Scientist: The target is a stress-response A/B barrel domain-containing protein from Actinomycetes: MLEHYVLFAAAEGRDADLETALAEFTDAIAGDCAALHEISWGRNINPSGLQRGFGHGCLARLDDDGLSQYWDHPAHQRLLGQLDELCSERFAMDHHSGIATAATNLETPTTRSTR

The starting antibody Fv is: VH: EVQLVESGGGLVQPGGSLRLSCAASGFTLEYYWMNWVRQAPGKGLEWVGEIRISLYGDTTHYAESVKGRFTISRDDSKNSLYLQMNSLKTEDTAVYYCARVQYGAGSSERGGRVLDPWGQGTTVTVSS VL: DIVMTQTPLSLSVTPGQPASISCKSSQSLVSSLGNNFLNWVLQKPGQSPQRLIYEASNRASGVPDRFSGSGSGTDFTLKISRVEAEDVGVYYCMQSFGLITFGQGTKLEIK

Colleague: Every structure and binding outcome here is predicted by computation rather than measured.

Scientist: Numbering sequentially along each chain, with H: or L: on antibody residues and no prefix on the target's, what does H:Y56F do? This CDR-H2 tyrosine rests against Q82.

Colleague: Predicted binding is greatly reduced, and the antibody can no longer be placed reliably on the target. Only the hydroxyl is removed, which suggests that this position needs a polar tip on its ring.

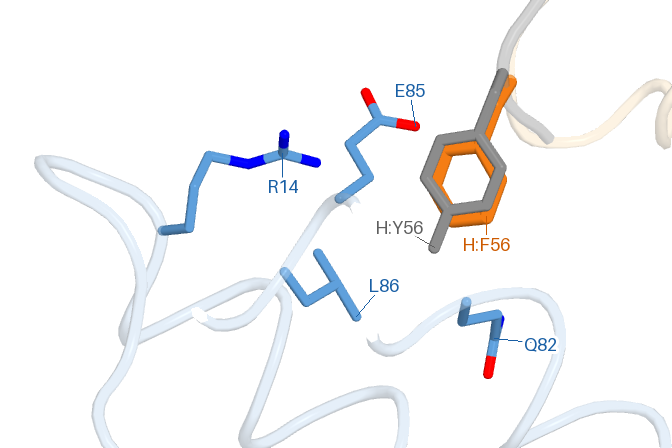
H:Y56F laid onto the parent's pose near R14, Q82, E85 and L86, with the old side chain gray, the new one orange and target residues blue. Only one of the repeated predictions is pictured each time, with dashes for its possible hydrogen bonds; the description keeps to bonds found in a majority of the models.

Scientist: What about H:A105F, in CDR-H3? The alanine touches S68 and W71.

Colleague: That variant ranks far better and becomes the parent. Phenylalanine keeps both contacts and reaches L67, while H:I53 gains a contact with R78. The large ring probably covers a hydrophobic patch on the target helix that a methyl group leaves mostly exposed.

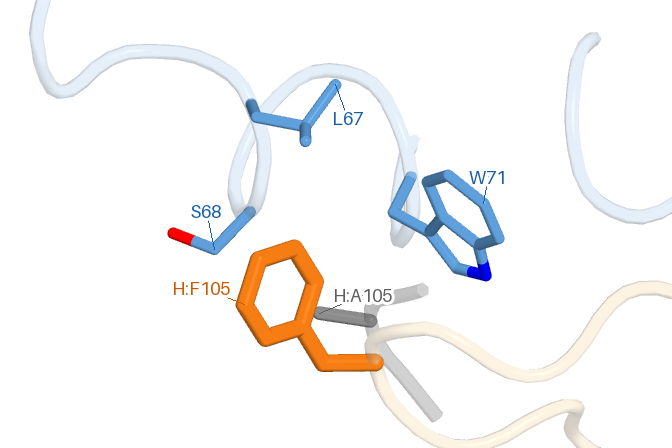
H:A105F beside target residues L67, S68 and W71.

Scientist: Next is H:E30D/H:L55V. The CDR-H1 glutamate has no stable contact, and the CDR-H2 leucine lies against D17.

Colleague: The predicted effect is positive, so both substitutions are carried forward. H:D30 still has no lasting partner, and H:V55 stays on D17. Nearby, H:I53 picks up G81, and H:Y56 shifts its packing from D17 to R14. The shorter valine may let the loop settle differently, but the two effects cannot be separated.

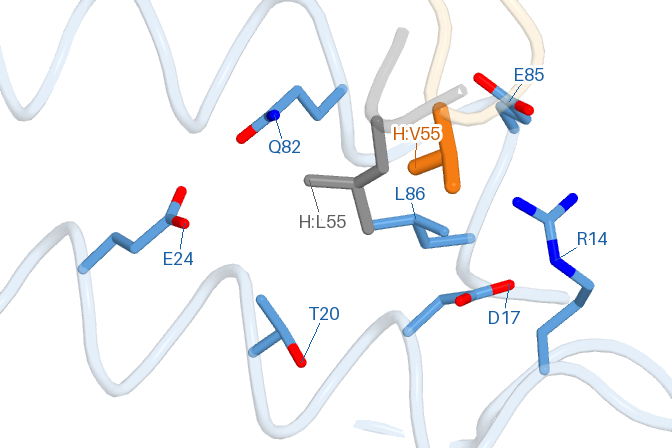
H:L55V with target residues including R14, D17, Q82 and L86.

Scientist: And H:G104P? The glycine hydrogen-bonds to W71 through its backbone.

Colleague: Predicted binding is improved, making this the new parent. Proline preserves that bond. H:Y31 gains packing against A75 and H:S108 against W71, while H:Q102 and H:Y103 lose theirs against Q77. Because proline restricts the backbone, it plausibly holds CDR-H3 in a shape that suits the target.

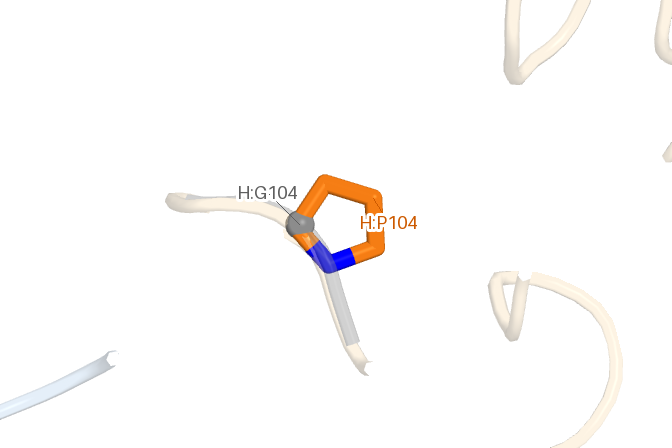
H:G104P, with no target residue near enough to be drawn.

Scientist: H:S108 now touches W71 and has a backbone hydrogen bond to R90. How does H:S108R fare?

Colleague: It ranks far worse. Arginine retains both interactions, but H:S107 loses its backbone bond to W71 and H:Y103 forms one instead. A long, positive side chain may be hard to accommodate close to R90, disturbing the neighboring loop.

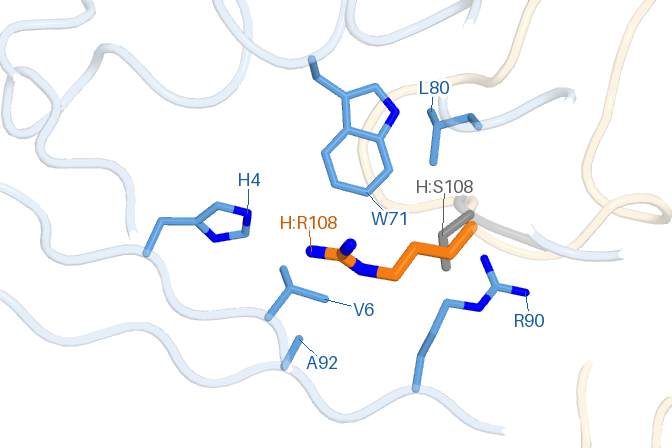
H:S108R among target residues H4, V6, W71, L80, R90 and A92.

Scientist: Consider H:Y103M/H:E109K. The tyrosine lies over L80 and G81, with its backbone bonded to Q77, while the glutamate only grazes D84 and R90.

Colleague: The predicted effect is strongly negative. Methionine keeps Q77 and L80 and adds a backbone bond to W71, but gives up G81. Lysine just brushes R90. Either the loss of the broad ring or the charge reversal near a target arginine could be responsible.

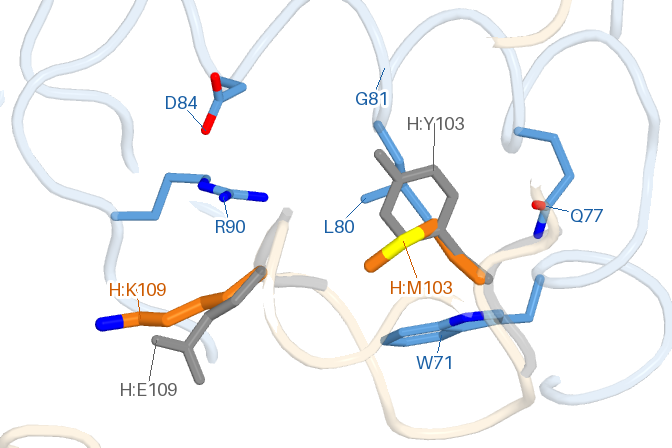
H:Y103M/H:E109K with target residues W71, Q77, L80, G81, D84 and R90.

Scientist: What happens with H:F105R/H:G106I? The phenylalanine covers L67, S68 and W71, and the glycine makes only marginal contact with W71.

Colleague: Predicted binding is sharply reduced. Arginine scarcely reaches W71, isoleucine finds no steady partner, and the bond from H:S107 to W71 disappears. The loop seems to lose its hold on the hydrophobic patch, though the pair alone cannot show how much each substitution contributes.

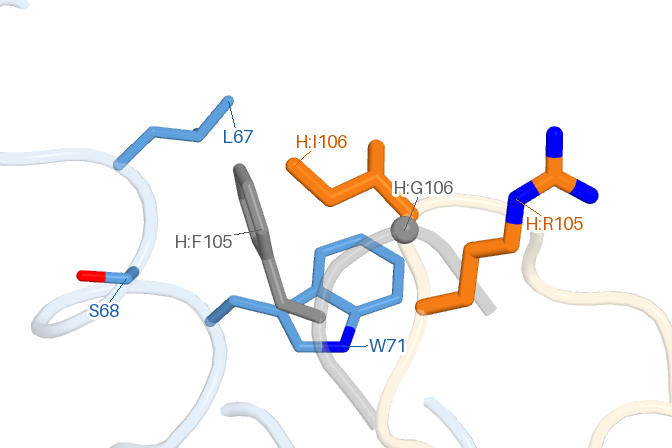
H:F105R/H:G106I near target residues L67, S68 and W71.

Scientist: And H:F105R by itself, replacing the same ring on L67, S68 and W71?

Colleague: It ranks worse than the parent, by less than the pair does. Arginine touches all three residues, although the backbone bond to W71 passes from H:S107 to H:Y103. Reaching the patch is apparently not enough: a flexible, charged chain is probably a poorer match for leucine and tryptophan than a nonpolar ring.

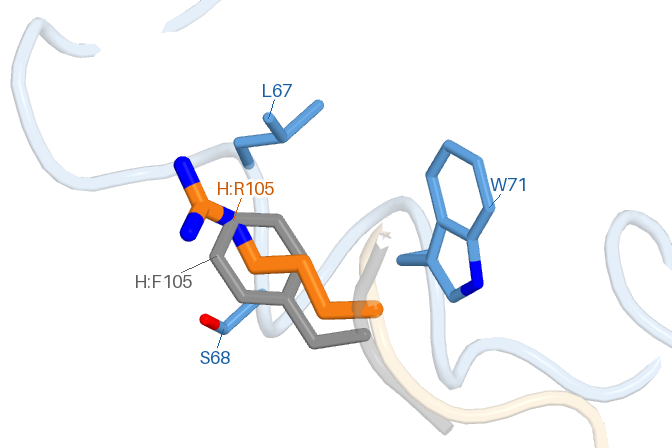
H:F105R with target residues L67, S68 and W71.

Scientist: What does H:Y103N do? That is the tyrosine that contacts L80 and G81 and bonds to Q77.

Colleague: There is a large negative effect on predicted binding. No dependable pose emerges, so the new contacts are unknown. Asparagine is likely too small and polar to replace an aromatic ring against this stretch of helix.

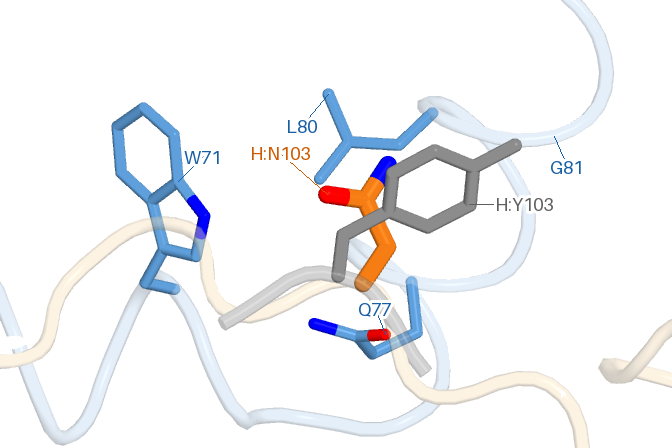
H:Y103N laid onto the parent's pose beside W71, Q77, L80 and G81.

Scientist: How about H:Y103I, putting a branched hydrophobic residue where the tyrosine meets L80 and G81?

Colleague: This also ranks far worse. Isoleucine keeps Q77 and L80 and bonds to W71 through its backbone, but misses G81. H:S107 and H:S108 lose their W71 contacts, and a new salt bridge from H:R52 to D84 does not compensate. Together with the methionine and asparagine variants, this suggests a need for a flat ring that can lie over G81, where the helix has no side chain.

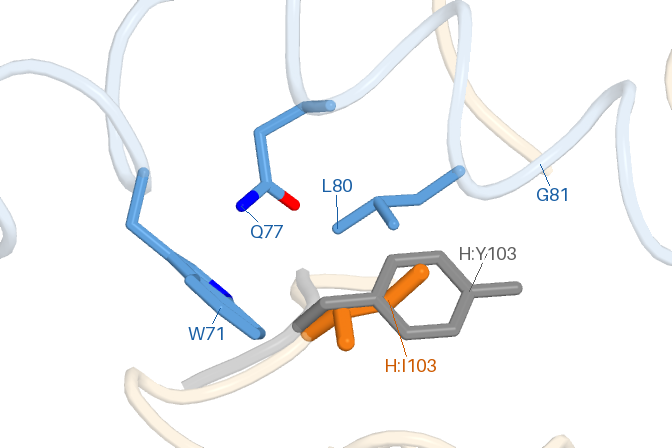
H:Y103I next to target residues W71, Q77, L80 and G81.

Scientist: H:R110 sits against D84 and hydrogen-bonds to it through the backbone. What comes of H:R110Q?

Colleague: Predicted binding is essentially unchanged, and the parent stays. Glutamine makes both interactions, while H:Y56 loses its contact with R14. The positive charge appears dispensable despite the nearby aspartate, which fits a bond made by the main chain.

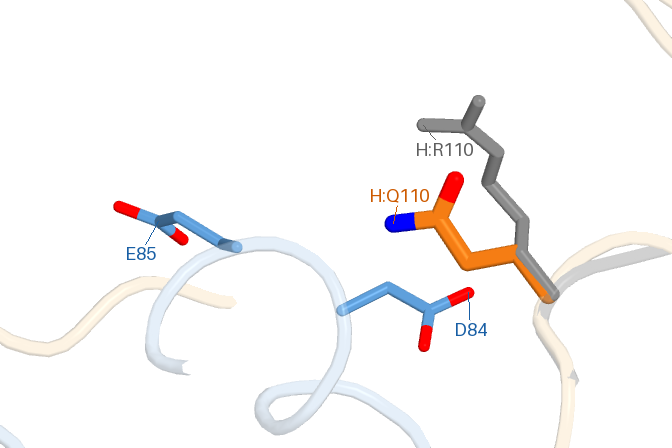
H:R110Q alongside target residues D84 and E85.

Scientist: In CDR-H1, H:Y31 nestles against P74, A75 and R78. What is the effect of H:Y31F?

Colleague: The variant ranks about level with the parent and is not carried forward. Phenylalanine keeps all three contacts, and H:Y56 gains packing against D17. Here the ring seems to do the work, in contrast to H:Y56, where removing the hydroxyl is costly.

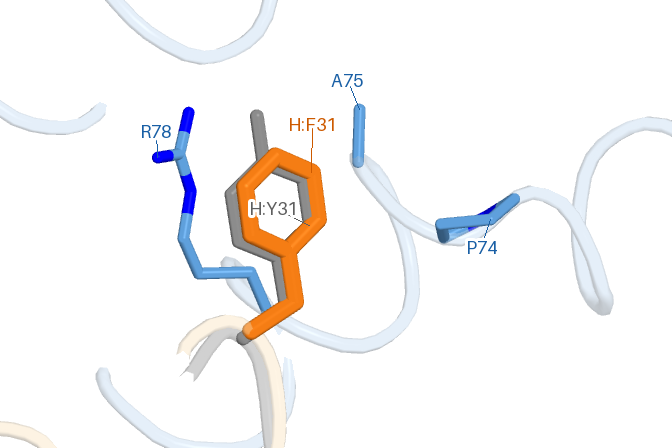
H:Y31F with target residues P74, A75 and R78.

Scientist: And H:S107G? The serine's backbone bonds to W71.

Colleague: Predicted binding is much reduced. Glycine loses the bond and only skims W71. Farther away, H:Y31 loses A75, H:Y32 loses P74, and E85 trades its hydrogen bond with H:S54 for a salt bridge with H:R52. Glycine has the same backbone groups, so the likely problem is added flexibility that alters how the antibody sits.

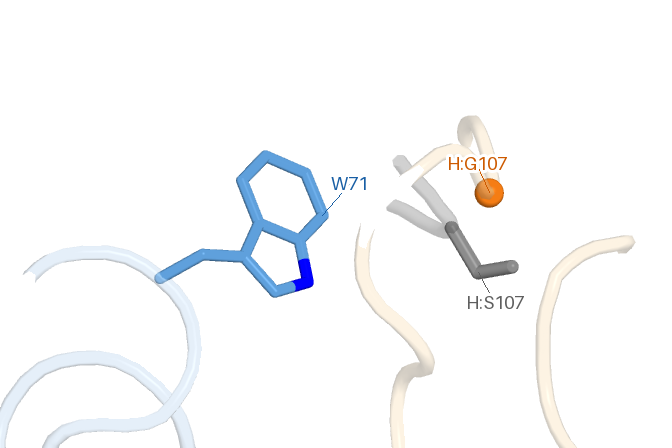
H:S107G beside target residue W71.

Scientist: Take H:G106I/H:E109D. Both original residues make only glancing contacts, the glycine with W71 and the glutamate with D84 and R90.

Colleague: That pair ranks far worse. Neither new residue holds a stable contact. Again the contacts of H:Y31 with A75, H:Y32 with P74 and H:S54 with E85 vanish, while others form, including the H:R52 salt bridge to E85. Residues that hardly meet the target may still shape the loop and so position the rest of the interface.

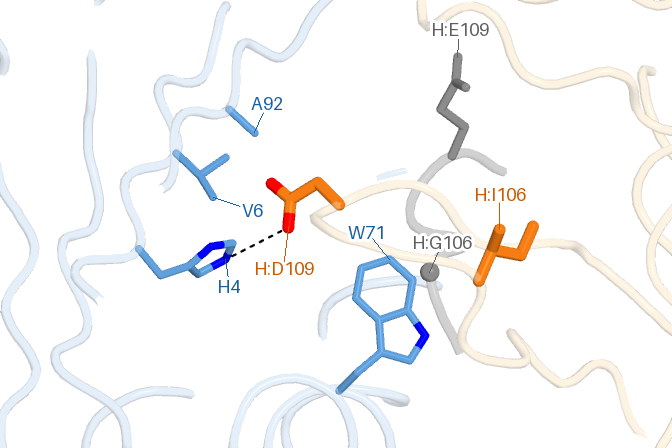
H:G106I/H:E109D, with the parent laid onto the new pose, near target residues H4, V6, W71 and A92.

Scientist: What about H:S54P, at the CDR-H2 serine that hydrogen-bonds to E85?

Colleague: The predicted effect is roughly neutral, so the parent is retained. Proline gives up the bond and makes no consistent contact. The bond may be worth little, or a stiffer loop may offset its loss; the contacts do not say which.

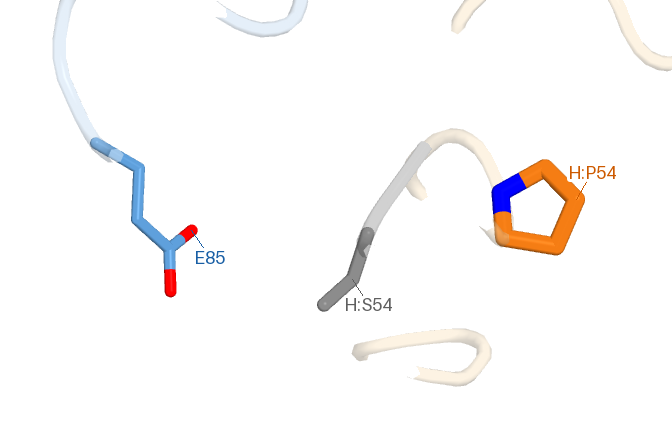
H:S54P near target residue E85.

Scientist: How does H:Q102M/H:F105I compare? The glutamine lightly touches D72 and Q77, and the phenylalanine spans L67, S68 and W71.

Colleague: It ranks far worse, with no trustworthy placement on the target. Isoleucine may cover the patch less well than a ring, or methionine may unsettle the loop. Neither substitution appears alone, so the cause stays open.

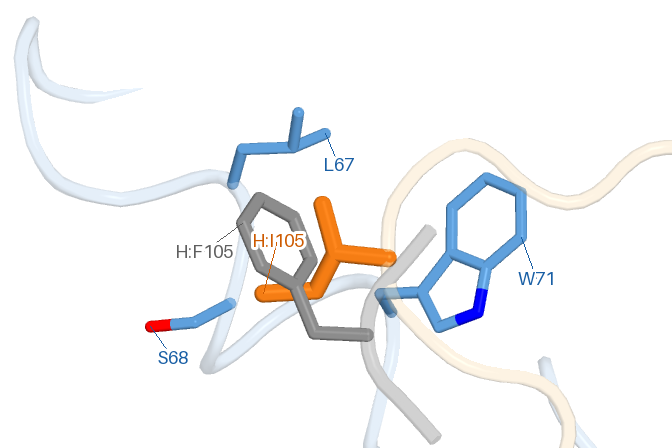
H:F105I with target residues L67, S68 and W71.

Scientist: And H:G106I alone, at the glycine that just grazes W71?

Colleague: Predicted binding is reduced, even though isoleucine now packs against W71. A branched residue may strain a turn that glycine adopts easily. Both pairs containing this substitution fare worse still, suggesting that H:F105R and H:E109D each add a penalty in its presence.

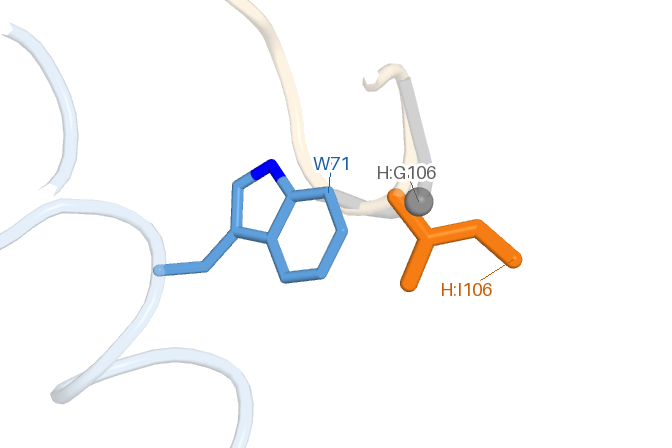
H:G106I next to target residue W71.

Scientist: Which design ranks best overall?

Colleague: The one carrying H:E30D/H:L55V/H:G104P/H:A105F, which ranks far better than the start and has a confidently predicted interface: VH: EVQLVESGGGLVQPGGSLRLSCAASGFTLDYYWMNWVRQAPGKGLEWVGEIRISVYGDTTHYAESVKGRFTISRDDSKNSLYLQMNSLKTEDTAVYYCARVQYPFGSSERGGRVLDPWGQGTTVTVSS VL: DIVMTQTPLSLSVTPGQPASISCKSSQSLVSSLGNNFLNWVLQKPGQSPQRLIYEASNRASGVPDRFSGSGSGTDFTLKISRVEAEDVGVYYCMQSFGLITFGQGTKLEIK

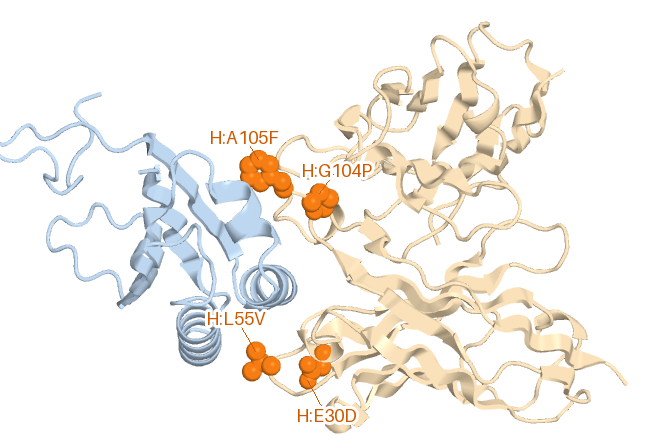
The whole final complex, with the target pale blue, the binder pale orange and side chains that differ from the start as orange spheres.

Scientist: So what does this target want from a binder?

Colleague: The predictions favor heavy-chain loops laid across a mostly helical surface, with CDR-H3 gathered around W71. They favor aromatic rings at H:F105, against L67, S68 and W71, and at H:Y103, over L80 and G81. Backbone bonds to W71, Q77, D84 and R90 seem to depend on loop shape, with proline preferred at H:104, glycine at H:106 and serine at H:107 and H:108.

In CDR-H2 they favor tyrosine at H:56, which in the final design touches R14 and hydrogen-bonds to D17. H:V55, on D17 and L86, is supported only together with H:D30. In CDR-H1, either tyrosine or phenylalanine serves at H:31, while H:Y32 and H:W33 add contacts along the same helix. Proline at H:54 and glutamine at H:110 are tolerated.

The predictions argue against losing the ring at H:103 or H:105, removing the H:Y56 hydroxyl, adding bulk at H:106 or H:108, and putting glycine at H:107. A new contact or salt bridge is not enough to favor a variant, since several that gain one still rank worse.